Biochemist: The target is a putative DeoR-type transcriptional regulator from Pseudomonadota, possibly just one domain of it, and the binder is a nanobody.

Target: MLASQRKQQILQILTEEKQVMSGELSQRFNVSEDSIRRDLRELAAEGKLQRVHGGALPVSAAIAPIETRKACRSPPSRRSPAPPPP

Starting nanobody: DVQLVESGGGLVQPGGSLRLSCAASESISSLAFLAWYRQGPGEQRELVAVIFIGDFTNYADSVKGRFTISRDNAKNMVYLLMSNLRPEDTAVYYCNRRSYSPWGQGTQVTVSS

Backbone model:
Amino acid sequence: MLASQRKQQILQILTEEKQVMSGELSQRFNVSEDSIRRDLRELAAEGKLQRVHGGALPVSAAIAPIETRKACRSPPSRRSPAPPPP
Amino acid sequence: DVQLVESGGGLVQPGGSLRLSCAASESISSLAFLAWYRQGPGEQRELVAVIFIGDFTNYADSVKGRFTISRDNAKNMVYLLMSNLRPEDTAVYYCNRRSYSPWGQGTQVTVSS
């Protein structure tokens, strides 16, 4: 699979899952996490997604911070603190 | 939401073949990907094979060259053709379309010498 095809697939997955994690994408595409992070950087530079720690969100979801999305929680560093208010 | 039901599992001897089926309740033609996972006794669930829009596929290294994922959009079916089965392929096999979707009952594959 060409890198350009992989980037298109990432955008389609992001539309369905509302977030992507680099580790999961690395497994699904059977490529290194560094290759995925490079793809995410390139897509973000094109304005097609928003990078976050460990993954990416859709640009339209930029209205909702990652901390307010349960699927995007960062348990080790944020286990006790409440998420930001809406 | 698209419901997915696994079937086609069974008992097979080493070196044998099985074809698993995943029946979808709705159209699968626009889904970003569909994947097969498996969970062996006492093990974590692992990705086995994935098929993307445009019929690009990827496989776990442990099954490359032995397993083939495919789909039939007209029938809303995803298949896993398993060949040259080994005892370590013994697991409950699941199909899924999203990381957060509920898992189905799965279908048991047992490879016994």

Where is the site?

Structural biologist: It is mostly helical, including the target's Gln9, Ile13, Glu16, Glu17 and Arg28, Phe29, with Met1 and Asn30 in loops. Nanobody numbering is sequential along the chain. All structures and binding outcomes here are computed, not measured at the bench.

Biochemist: What does the first swap, N58F in the nanobody's CDR2, do?

Structural biologist: It comes out far behind in the prediction. Asn58 hydrogen-bonds to the target's backbone at Arg28 and Phe29. Phenylalanine is bulkier and cannot make those bonds, which may explain why no reliable complex emerges.

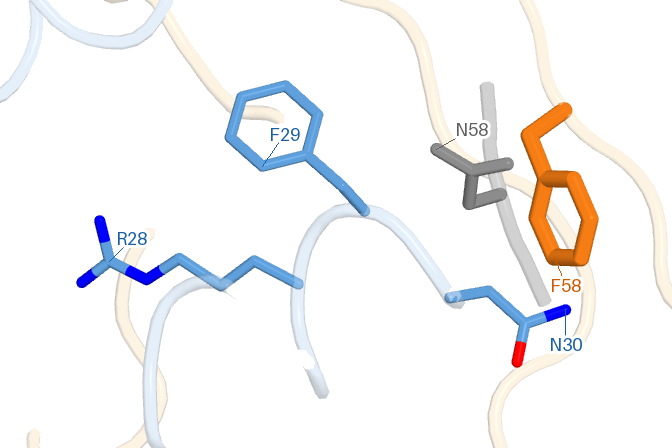
N58F near Arg28, Phe29 and Asn30, with the old side chain gray, the new one orange and target residues blue. In every panel, a dashed line is a polar contact in that particular model; only those that persist from model to model count as bonds in the text.

Biochemist: And R98S, in CDR3?

Structural biologist: That comes out ahead and becomes the running best. Arg98 only grazes the target's Glu16 and Glu17, whereas Ser98 hydrogen-bonds to Glu17. A short hydroxyl seems to fit better, although the binder's Ser99 gives up a bond to that glutamate and Phe52 loses contact with the target's Met1.

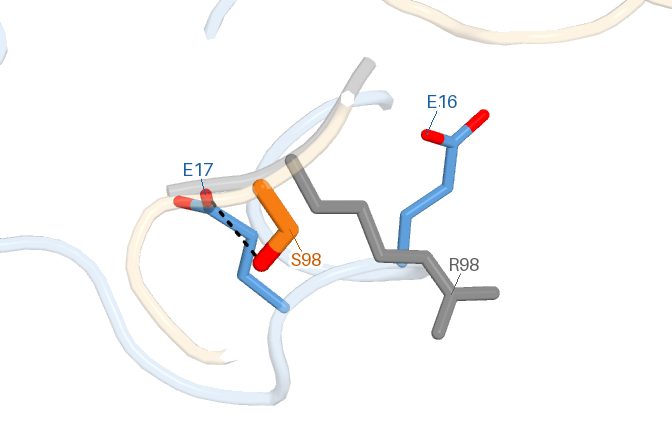
R98S beside the target's Glu16 and Glu17.

Biochemist: With Ser98 kept, what about G54L in CDR2?

Structural biologist: The prediction is about level, so glycine stays. Gly54 has no lasting contact, and leucine merely brushes the target's Gln9. Phe52 regains Met1, without evident benefit.

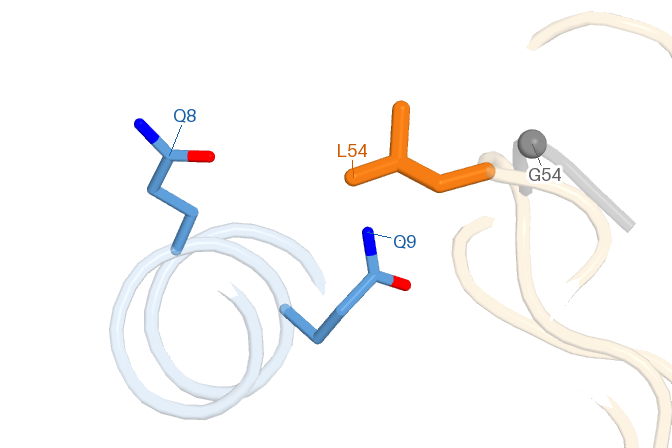
G54L near the target's Gln8 and Gln9.

Biochemist: How does N58L fare?

Structural biologist: Far behind the running best, with no dependable placement. Leucine is close to asparagine in size but cannot bond to the target's Arg28 and Phe29 backbone, suggesting that polarity matters here.

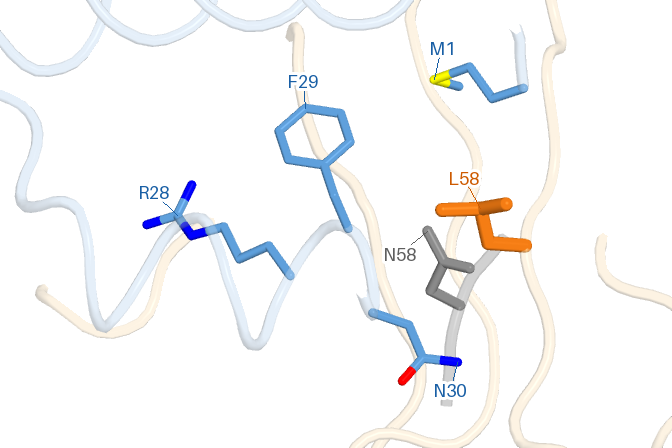
N58L with the target's Arg28, Phe29 and Asn30.

Biochemist: What happens with Y100T in CDR3?

Structural biologist: It comes out behind. Tyr100 lies against the target's Glu17 and Gln19 and hydrogen-bonds to the latter. Threonine, probably too short, makes no stable contact, and Ser98 loses its bond to Glu17 too.

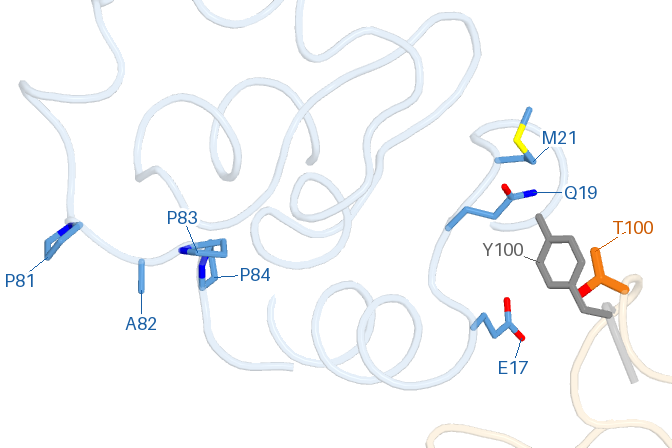
Y100T near the target's Glu17, Gln19 and Met21.

Biochemist: And A32G, in CDR1?

Structural biologist: The prediction puts it far behind. Ala32 nestles against the target's Gln12, Ile13 and Glu16, with a backbone bond to Glu16. With glycine the docking is uncertain, perhaps because removing the methyl leaves a gap and loosens the loop.

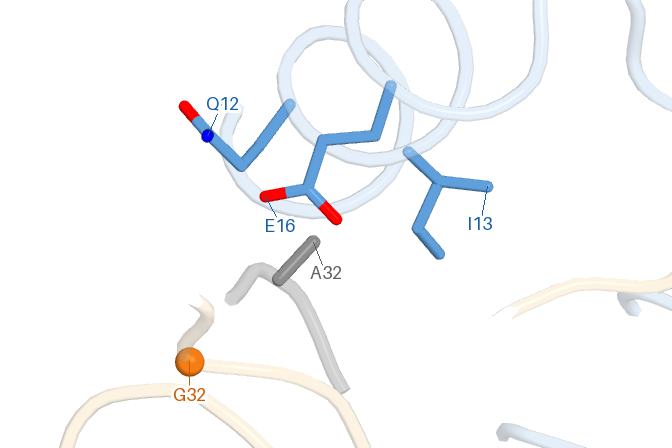
A32G among the target's Gln12, Ile13 and Glu16.

Biochemist: Where does S99I in CDR3 land?

Structural biologist: Roughly even, so it is not kept. In the running best, Ser99 hydrogen-bonds to the target's Glu24 and Arg28; isoleucine simply rests against Glu24. Phe52 picks up Met1 while Ala32 loses packing with Glu16. Serine's bonds appear dispensable.

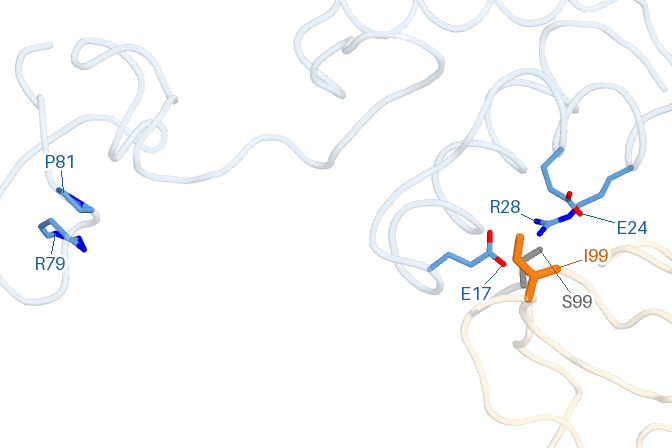
S99I near the target's Glu17, Glu24 and Arg28.

Biochemist: What about Y59R in CDR2?

Structural biologist: It makes little difference to the prediction, and tyrosine stays. Either residue only skims the target's Asn30, so the new charge apparently finds no partner. Phe52 again reaches Met1.

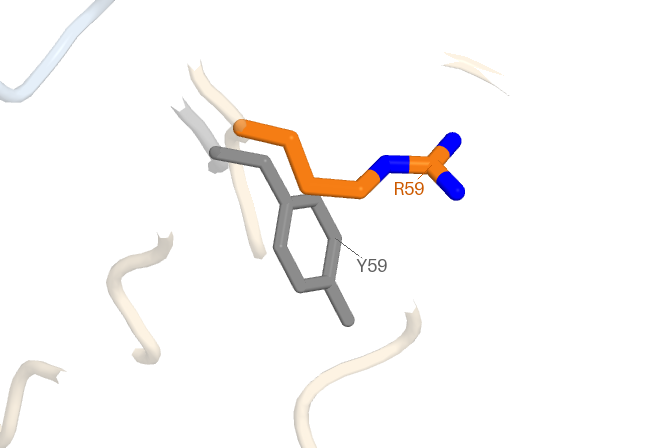
Y59R, with no target residue close enough to be drawn.

Biochemist: Next is a pair in CDR2, F56I+N58R.

Structural biologist: Together they come out far behind, with no trustworthy complex. Phe56 had covered the target's Met1 and Gln5, and Asn58 had held its backbone. Arginine may be too long and repelled by the target's Arg28, but the swaps' effects cannot be separated.

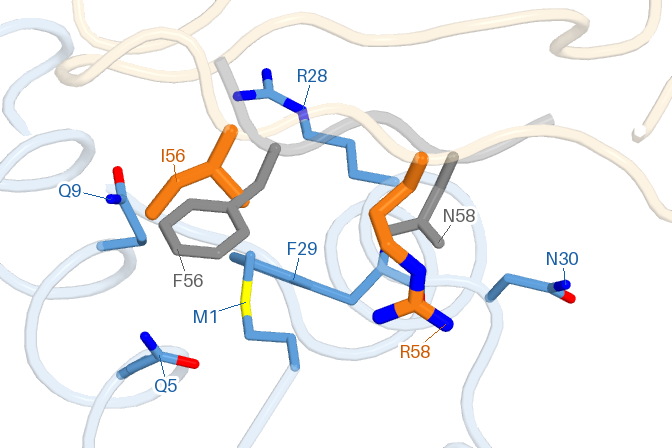
F56I+N58R near the target's Met1, Gln5, Arg28 and Phe29.

Biochemist: And F52V, in the same loop?

Structural biologist: That falls far behind in the prediction. Phe52 spans the target's Ile13, Arg28 and Phe29, and with valine the model finds no convincing arrangement. Valine is hydrophobic too, but probably too small to cover this patch.

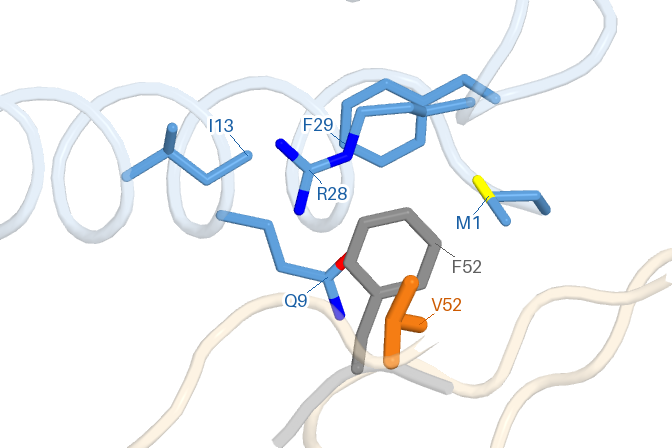
F52V facing the target's Ile13, Arg28 and Phe29.

Biochemist: What does N58T give?

Structural biologist: It comes out ahead, making a new running best. Threonine keeps the bond to the target's Arg28 backbone and the packing against Phe29, while shedding the Phe29 bond and the Asn30 contact. Its hydroxyl and methyl plausibly suit a spot that is both polar and greasy. Phe52 also regains Met1, though that accompanied level results earlier.

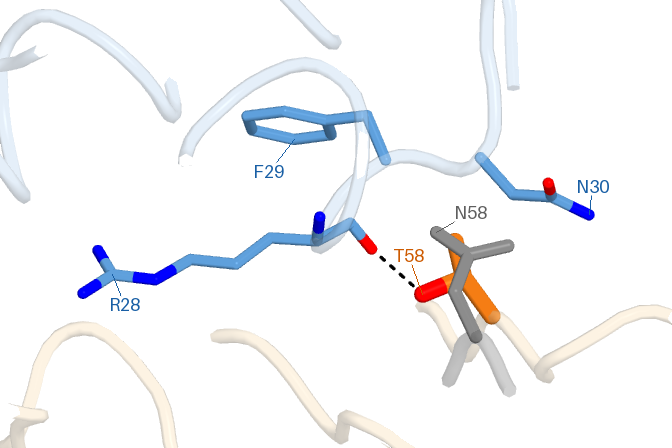
N58T beside the target's Arg28, Phe29 and Asn30.

Biochemist: Building on Thr58 and Ser98, how about T58G+S98L?

Structural biologist: The pair ends up far behind, and its placement is unreliable. Neither new residue can supply the old side-chain hydrogen bonds, Thr58's to the target's Arg28 backbone and Ser98's to Glu17. Either swap could be responsible.

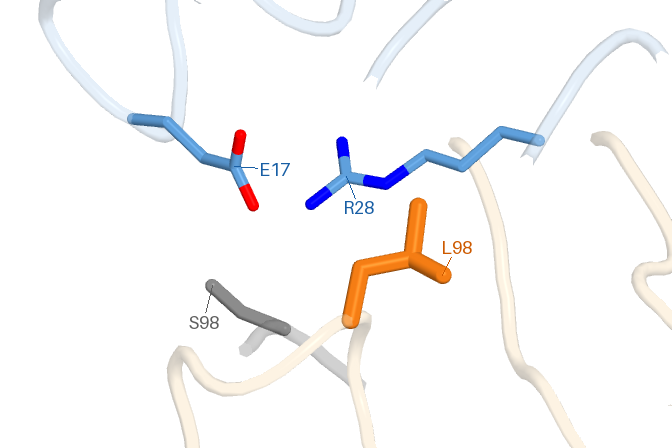
S98L near the target's Glu17 and Arg28, with the variant laid onto the earlier design's pose.

Biochemist: And S30A+S99H, in CDR1 and CDR3?

Structural biologist: About level in the prediction, so neither is kept. The binder's position 30 stays marginal, brushing the target's Glu16 and now Gln12. His99 bonds to and leans on Glu24 but drops serine's bond to Arg28. Both positions seem tolerant.

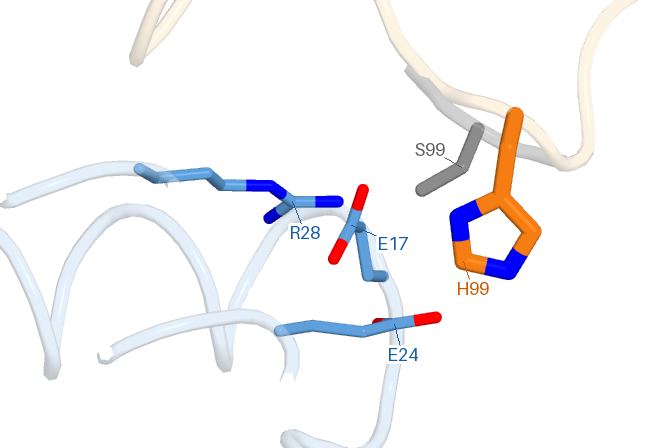
S99H near the target's Glu17, Glu24 and Arg28.

Biochemist: What comes of S30N+V50S, in CDR1 and CDR2?

Structural biologist: This step comes out ahead, and both swaps join the running best. The binder's Asn30 grazes Glu16 as serine did, and Ser50 has less contact with the target's Arg28 than valine had. The binder's Arg97 gains a salt bridge to Glu16, while Ala32 loses packing with Glu16, Phe33 with Ile13, and Ser98 its bond to Glu17. The salt bridge may help, but the contacts give no clear explanation, and neither swap can be credited alone.

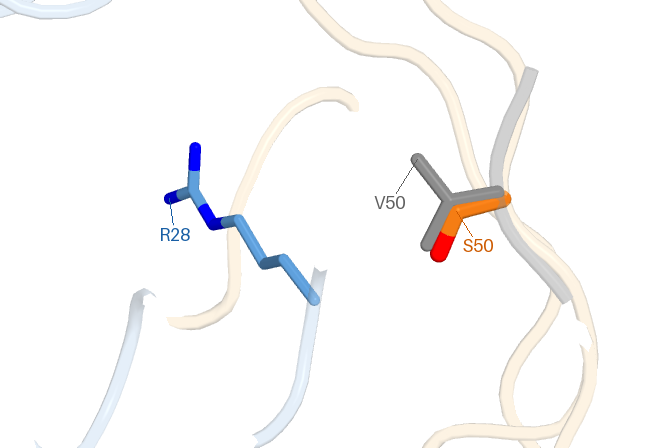
V50S beside the target's Arg28.

Biochemist: From there, what about I53R in CDR2?

Structural biologist: The prediction hardly moves, and isoleucine stays. Both residues bond to the target's Gln9 through their backbone, which probably makes the side chain secondary, even though arginine adds packing against Gln12.

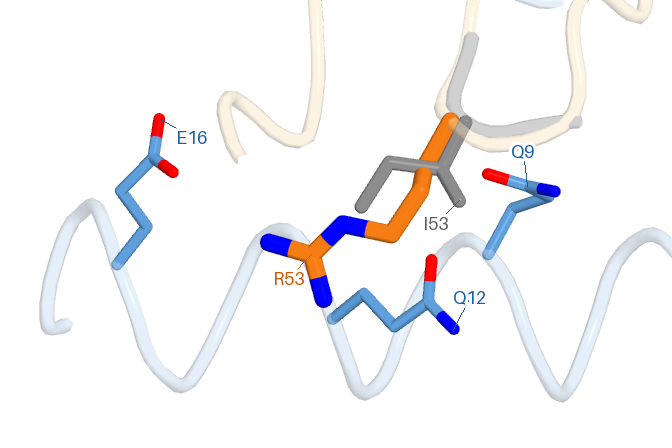
I53R near the target's Gln9, Gln12 and Glu16, with the old binder laid onto the new pose.

Biochemist: How does T58N+S98E do?

Structural biologist: It comes out far behind. Asn58 bonds to the target's backbone at Phe29 instead of Arg28, which the binder's Ser50 picks up, and Leu47 loses the target's Gln27. Where Ser98 had only light contacts, Glu98 presses a negative charge against the target's Glu17. Repulsion is a likely contributor, but asparagine already trailed threonine, so the blame may be shared.

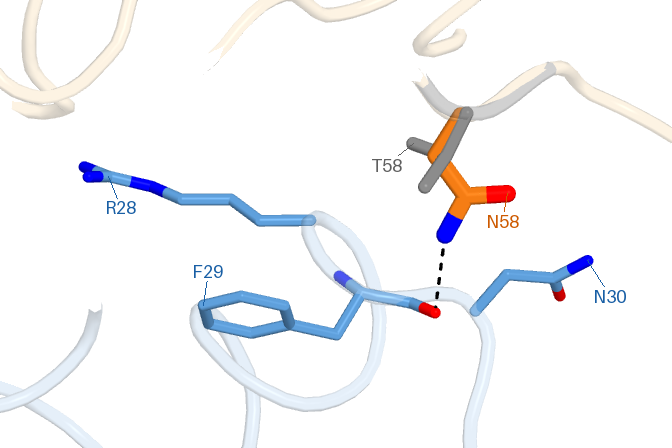
T58N near the target's Arg28, Phe29 and Asn30, with the old binder laid onto the new pose.

Biochemist: And F33L, in CDR1?

Structural biologist: Far behind in the prediction. Phe33 lies against the target's Arg28; leucine touches both Arg28 and Ile13, and Ser98 gains packing with Glu17. Those contacts don't account for the drop, though an aromatic face may suit arginine better than an aliphatic chain does.

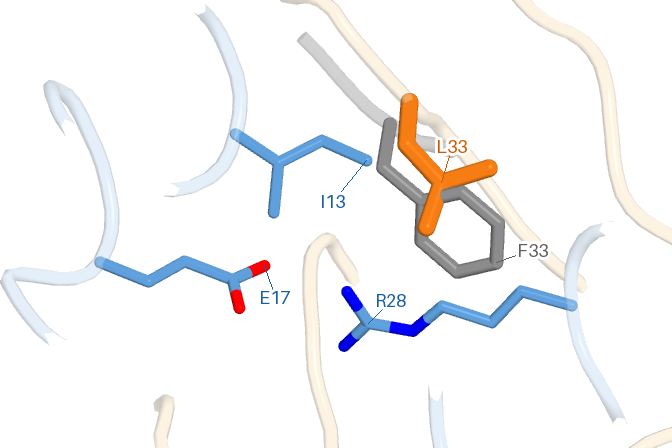
F33L near the target's Ile13, Glu17 and Arg28.

Biochemist: Which design is best overall?

Structural biologist: The one carrying S30N+V50S+N58T+R98S. It comes out far ahead of the start in the prediction, with a confidently modelled interface.

Final nanobody: DVQLVESGGGLVQPGGSLRLSCAASESISNLAFLAWYRQGPGEQRELVASIFIGDFTTYADSVKGRFTISRDNAKNMVYLLMSNLRPEDTAVYYCNRSSYSPWGQGTQVTVSS

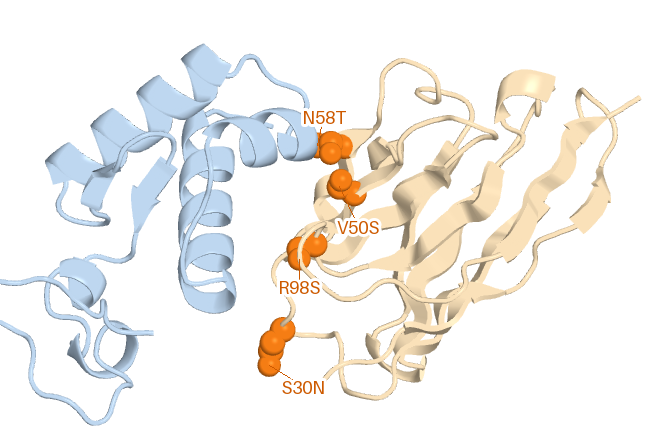
The final complex, with the target pale blue, the binder pale orange and side chains that differ from the start as orange spheres.

Biochemist: So what does this target want from a binder?

Structural biologist: The predictions favor aromatic rings at the binder's positions 33 and 52, with Phe33 against the target's Arg28 and Phe52 across Ile13, Arg28 and Phe29. They favor alanine at 32, tucked against Gln12 and Ile13, and a compact hydrogen-bonding residue at 58, preferably threonine, for the Arg28 backbone.

Toward the target's glutamates, they favor serine over arginine at 98 and tyrosine over threonine at 100, which ends up against Glu24. Arg97 pairs with Glu16, though it is never varied. Asn30 and Ser50 in the binder are supported only as a pair, while positions 53, 54, 59 and 99 tolerate the swaps tried.

For predicted binding, avoid replacing those rings with smaller side chains, glycine at 32, large hydrophobic residues at 58 and, probably, a negative charge at 98 facing the target's Glu17.